Scientist: The target is a DUF306 domain-containing protein from Flavobacteriales, possibly a single domain of it: MPDKNPSIQRQWMLVSLDGFSRDQLIAHKAEINLTGKMEKGKIQGSAYMGCNQMSFTSEFKNGGTLKISKGVSTMKACQDMHLETSFQKEFETMTKYTVEGHFLTLSDDQGNTMKFVAADWD

The starting design is an 89-residue minibinder: EDYKVIEGKNEVIFFVKSGDYYNSIVLEGLSKYDDERKKLFKELLKEAKKALKKGDYDKFYDTMNEMYDKGFFKYAMQITEEEFEKYIQ

Backbone model:
Amino acid sequence: MPDKNPSIQRQWMLVSLDGFSRDQLIAHKAEINLTGKMEKGKIQGSAYMGCNQMSFTSEFKNGGTLKISKGVSTMKACQDMHLETSFQKEFETMTKYTVEGHFLTLSDDQGNTMKFVAADWD
Amino acid sequence: EDYKVIEGKNEVIFFVKSGDYYNSIVLEGLSKYDDERKKLFKELLKEAKKALKKGDYDKFYDTMNEMYDKGFFKYAMQITEEEFEKYIQ
């Protein structure tokens, strides 16, 4: 297993999730951070969807297979937690990924997708 | 209904409408705390209820953040309007 994957190990801004407009995603500063060190093919990541900071472990395998294992999360209450709740449900079920330039797409076995753009693009 | 507060022996629950959903916030009951923490809990709870009565949701959530930081939370989660209606029946 390689010990780094520069095309994946970036900060990713969420730009597409079913049920949410792009303006909503921007307003929540929705992101995942995959810049962490890769160990044994696994990246320790974090996610923020407007309220709680969530951690996870991810493995982006050759052939486009993805495994996500949830870590810990803060458990604050915010006025708008709908994006965070929806993201958590869908993120844990994602099994596939593609990277095309500065875009990362995650998908599950039911055709649901999440799309991200690299924060360091430019 | 914009909000509901349920105060029981072992927990206090806030249900607060947010869009088409309700935020459910569950706090530990007073029996677990020493006298100093009971006083703080009661003060913050009073502040939170006052904010809800006024419709001051910014103040309510600021107060919830403080209660979270002080260790008064069991959990918070979002529920559907259907789920909320089942709780209040």

Where do they meet?

Colleague: Mostly along a target loop from Met75 to Met81, and at the helical His82 just beyond it. The binder's Ser18, Asn23 and Tyr68 hydrogen-bond to the loop's backbone. Its Ile25, Tyr61, Phe73 and Ala76 gather around target Ala77, while its Tyr21 and Gln78 meet target His82. All structures and outcomes here are computed predictions, not measurements, and real binding may differ.

Scientist: With that design as the template, is binding better after N65W, or not?

Colleague: Not. It's predicted to be worse. Asn65, on the binder's second helix, only grazes target Lys76 and Ala77, and with tryptophan there the complex cannot be modelled reliably. The large ring probably lacks room beside the loop.

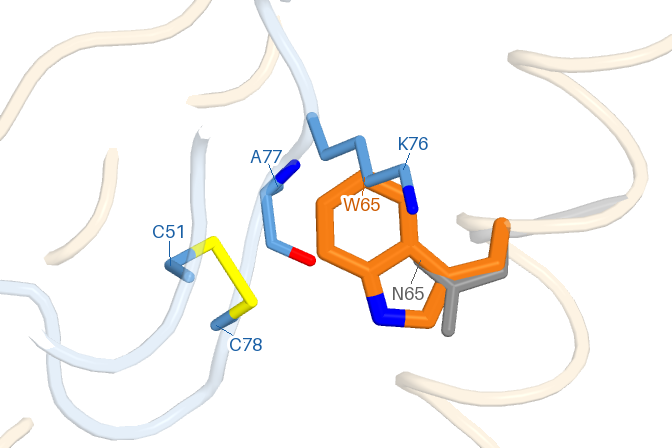
N65W laid onto the template's pose, with the old side chain gray, the new one orange, and target Cys51, Lys76, Ala77 and Cys78 blue. Here and below, any dashes link polar atoms that lie close in one sampled model; only those that persist from model to model count as bonds in the text.

Scientist: Give me a call on I25R with Y68R: keep, cut, or indifferent?

Colleague: Cut; predicted binding worsens. Ile25, on the binder's third strand, rests against target Ala77. Tyr68, on its second helix, lies against target Met75 and Lys76 and hydrogen-bonds to the Met75 backbone. The variant has no dependable placement. Charged arginines may suit these largely nonpolar contacts poorly, though either substitution could be responsible.

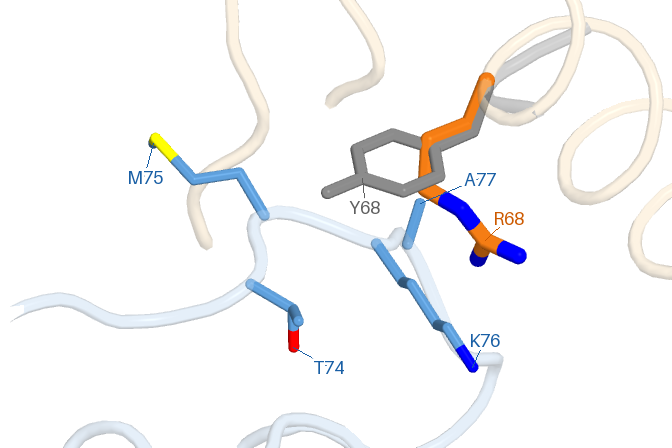
Y68R laid onto the template's pose, near target Met75, Lys76 and Ala77.

Scientist: Could V26I with Y68D cost the binder some of its grip on the target?

Colleague: Yes, the predicted grip loosens, and the pose becomes uncertain. Binder Val26, on the third strand, has no consistent target contact, so suspicion falls on position 68, where a short aspartate could hardly cover target Met75 and Lys76 as tyrosine does.

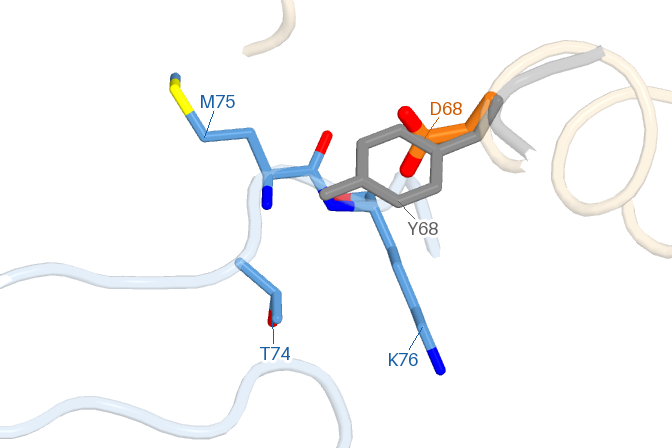
Y68D laid onto the template's pose, near target Thr74, Met75 and Lys76.

Scientist: Is binding better after Y61F?

Colleague: No, it's predicted to be worse. Tyr61, on the binder's second helix, lies across target Ala77, Cys78 and Gln79. Phenylalanine removes only the hydroxyl, so that group seems to matter, but the variant's pose is too uncertain to show why.

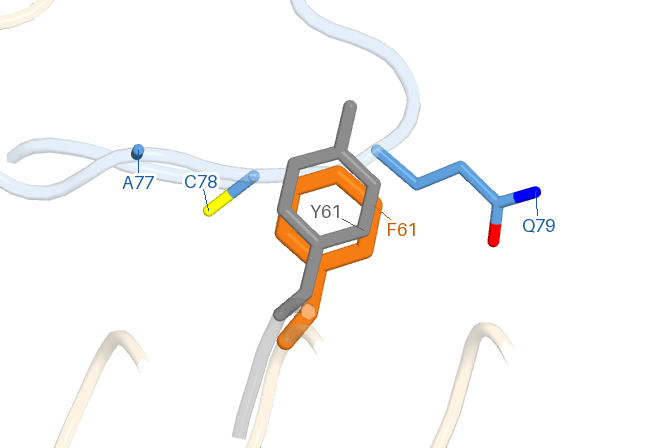
Y61F beside target Ala77, Cys78 and Gln79.

Scientist: What's your call on A76L?

Colleague: Cut; modelled binding worsens. Ala76, on the binder's fourth strand, sets its methyl against target Ala77. With leucine, no convincing complex emerges, perhaps because a branched side chain crowds this spot.

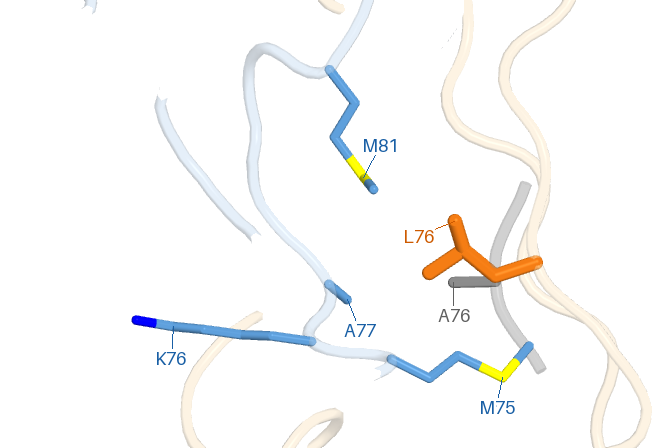
A76L beside target Met75, Lys76, Ala77 and Met81.

Scientist: Could L30A with F73M cost some grip?

Colleague: No, the predicted grip tightens, and this variant becomes the template. Both positions lie in binder loops, and position 30 has no lasting target contact before or after. Phe73 rests on target Ala77, whereas Met73 only brushes it and target Met75. Meanwhile, binder Tyr75 comes to lie against that target methionine. Removing the rigid ring may let its neighbours settle, though the two substitutions aren't separated.

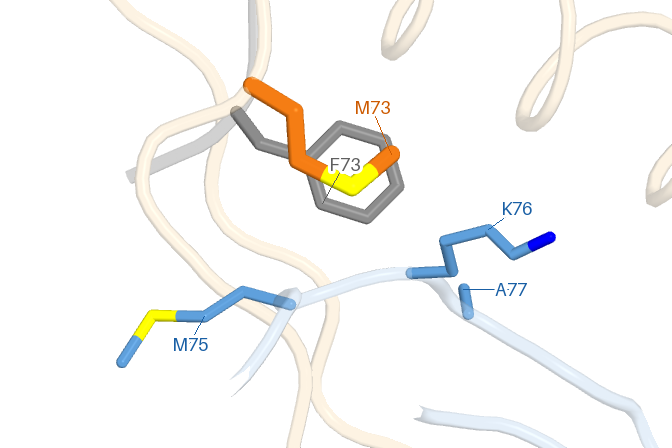
F73M beside target Met75, Lys76 and Ala77.

Scientist: Is binding better after A76Q with Q78V, or not?

Colleague: Not. It's predicted to be far worse, with no trustworthy pose. On the binder's fourth strand, Ala76 touches target Ala77, and Gln78 both contacts and hydrogen-bonds to target His82. Valine's side chain cannot make that bond, and glutamine at 76 may lack room in this template. Either could contribute.

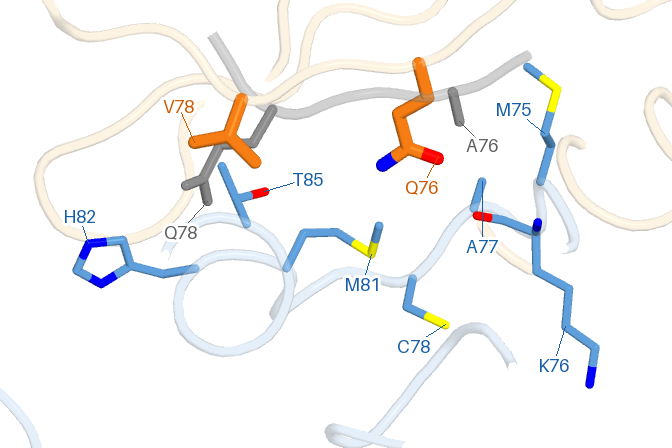
A76Q and Q78V with target residues including Lys76, Ala77, Met81, His82 and Thr85.

Scientist: Y68Q with Q78D: keep, cut, or indifferent?

Colleague: Cut; predicted binding worsens sharply, and the binder's placement is unclear. It gives up the ring covering target Met75 and Lys76, and offers target His82 a shorter, charged partner. That plausibly weakens both ends of the site.

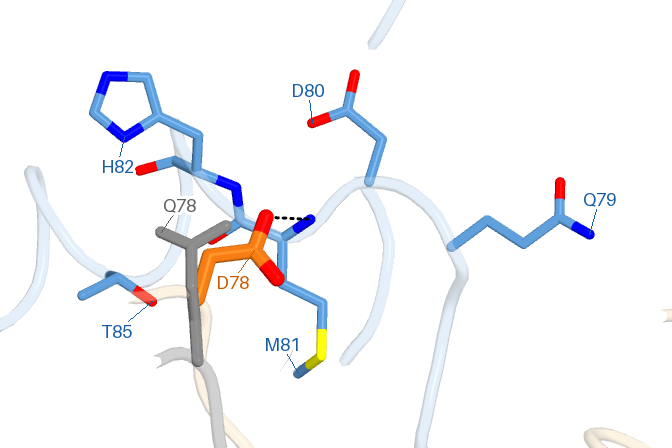
Q78D near target Asp80, Met81, His82 and Thr85.

Scientist: Could Y61S with A76I cost the binder some grip?

Colleague: Yes, the modelled grip loosens greatly, leaving no reliable pose. Both original residues touch target Ala77. Serine is probably too small to replace tyrosine along the loop, while isoleucine may crowd the space alanine fits.

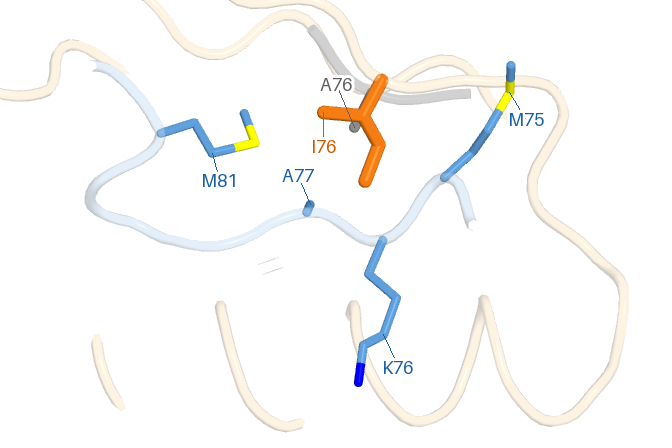
A76I laid onto the template's pose, near target Met75, Lys76, Ala77 and Met81.

Scientist: Is binding better after S18N with M73K?

Colleague: No, it's expected to be far worse. Ser18, on the binder's second strand, hydrogen-bonds to the backbone of target Gln79, and the longer asparagine may spoil that geometry. Lysine at 73 would put a charge near the target's nonpolar Met75 and Ala77. Without a credible pose, both explanations remain guesses.

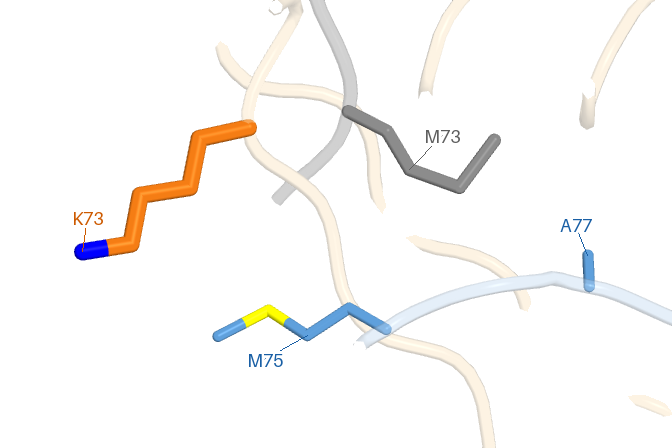
M73K beside target Met75 and Ala77.

Scientist: Give me a call on M73G with A76Q.

Colleague: Keep; predicted binding improves greatly, making this the template. Binder Gly73 only skims target Met75, while binder Gln76 trades alanine's contact with target Ala77 for a hydrogen bond to the backbone of target Lys76. Binder Asn65 and Tyr68 now press against target Ala77, with Asn65 also bonding to its backbone. Binder Ile25 and Tyr75 lose their packing. Glycine may free the space or flexibility that glutamine needs to reach the loop, whose backbone suits an amide partner.

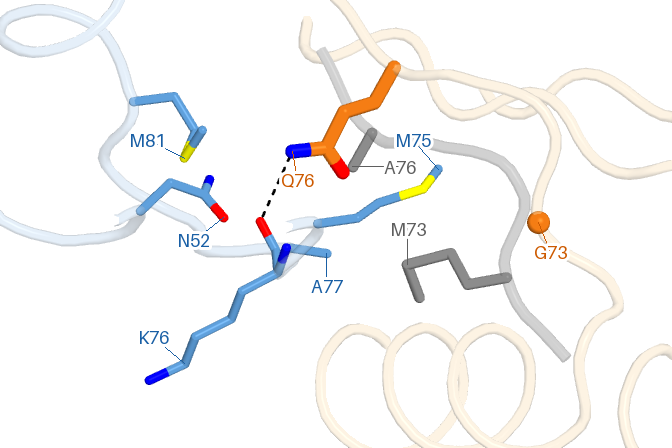
A76Q and M73G with target Asn52, Met75, Lys76, Ala77 and Met81.

Scientist: Could Y61N cost some of that grip?

Colleague: Yes, the predicted grip loosens severely, and the binder has no clear placement. Asparagine is polar but probably too short to span target Ala77, Cys78 and Gln79 as the tyrosine ring does.

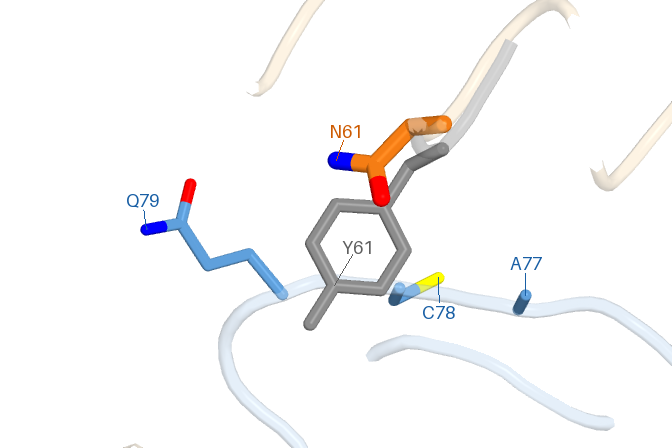
Y61N laid onto the template's pose, near target Ala77, Cys78 and Gln79.

Scientist: Is binding better after Q78V alone, or not?

Colleague: Better, yes, in the prediction, so this becomes the template. Binder Gln78 touches target Met81, His82 and Thr85 and hydrogen-bonds to the histidine. Valine keeps only Met81 and Thr85, but binder Asn23 and Gln76 gain packing against Met81. A closer nonpolar fit around that methionine seems to outweigh the lost bond. The earlier A76Q and Q78V variant differs from this one only in having methionine at 73, so glycine there matters for this pair.

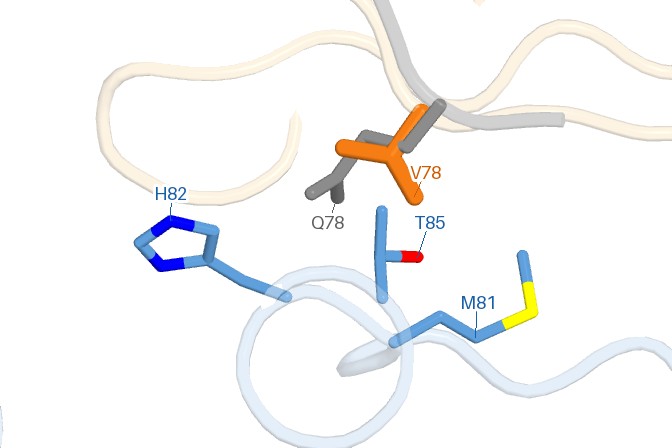
Q78V beside target Met81, His82 and Thr85.

Scientist: And K9E: keep, cut, or indifferent?

Colleague: Indifferent; predicted binding is about flat, and the template retains Lys9. Neither residue makes steady contact with the target from this binder loop, which probably explains why reversing the charge matters little.

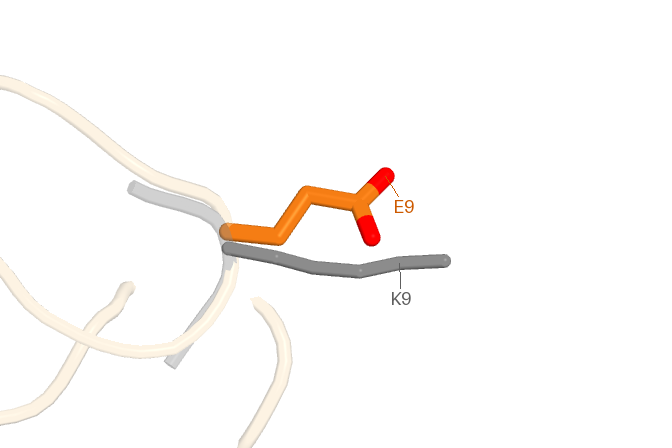
K9E, with no target residue close enough to be drawn.

Scientist: Could Y61F cost this template some grip?

Colleague: Yes, the computed grip loosens a great deal. Phenylalanine still covers target Ala77, Cys78 and Gln79, and binder Gln76 gains contact with Ala77, but binder Asn23 loses its hydrogen bond to the Gln79 backbone. The hydroxyl may help position that neighbouring bond. Its removal hurts in both templates.

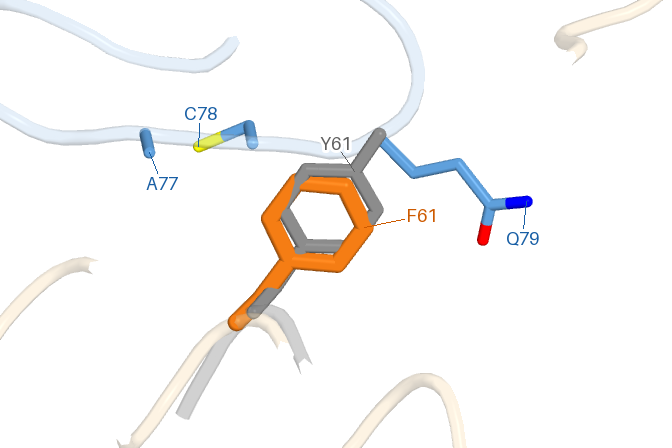
Y61F with target Ala77, Cys78 and Gln79.

Scientist: Is binding better after Y61H with N65E?

Colleague: No, it's predicted to be far worse, and the pose is unresolved. Histidine offers the target loop a smaller ring. Binder Asn65 hydrogen-bonds to the backbone of target Ala77, and glutamate, longer and lacking an amide donor, may be unable to replace it. Their effects can't be separated.

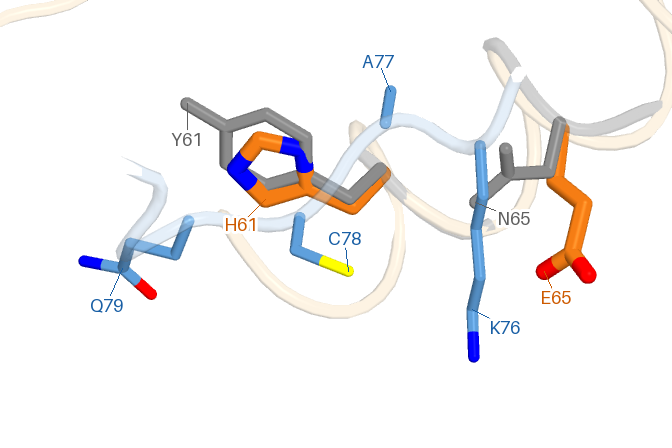
Y61H and N65E laid onto the template's pose, near target Lys76, Ala77, Cys78 and Gln79.

Scientist: Which design comes out best overall?

Colleague: The one carrying L30A, F73G, A76Q and Q78V. Its interface is modelled with confidence, and it is predicted to bind far better than the start: EDYKVIEGKNEVIFFVKSGDYYNSIVLEGASKYDDERKKLFKELLKEAKKALKKGDYDKFYDTMNEMYDKGFGKYQMVITEEEFEKYIQ

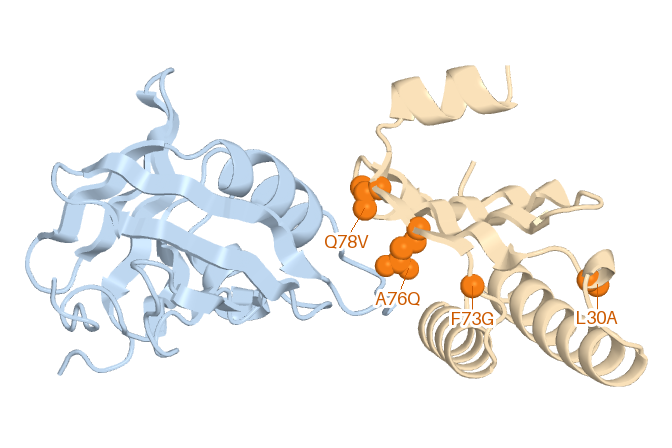
The whole final complex, with the target pale blue, the binder pale orange and the side chains that differ from the start as orange spheres.

Scientist: So what does this target want from a binder?

Colleague: The predictions favor neutral polar side chains that hydrogen-bond to the target loop's backbone: binder Ser18 to target Gln79, Asn23 to Cys78 and Gln79, Asn65 to Ala77, and Gln76 to Lys76. Around these they favor tyrosines, with binder Tyr68 over target Met75 to Ala77, binder Tyr21 packing and bonding at target His82, and binder Tyr61 along the loop, where even phenylalanine falls short. A compact valine at binder position 78 suits target Met81 and Thr85 when the binder also has Gly73 and Gln76.

They disfavor replacing binder Tyr61, putting tryptophan at 65 or branched nonpolar bulk at 76, and keeping Met73 alongside Gln76 and Val78. Charges at binder positions 25, 65, 68, 73 and 78 also look unfavorable, though that evidence comes only from paired substitutions.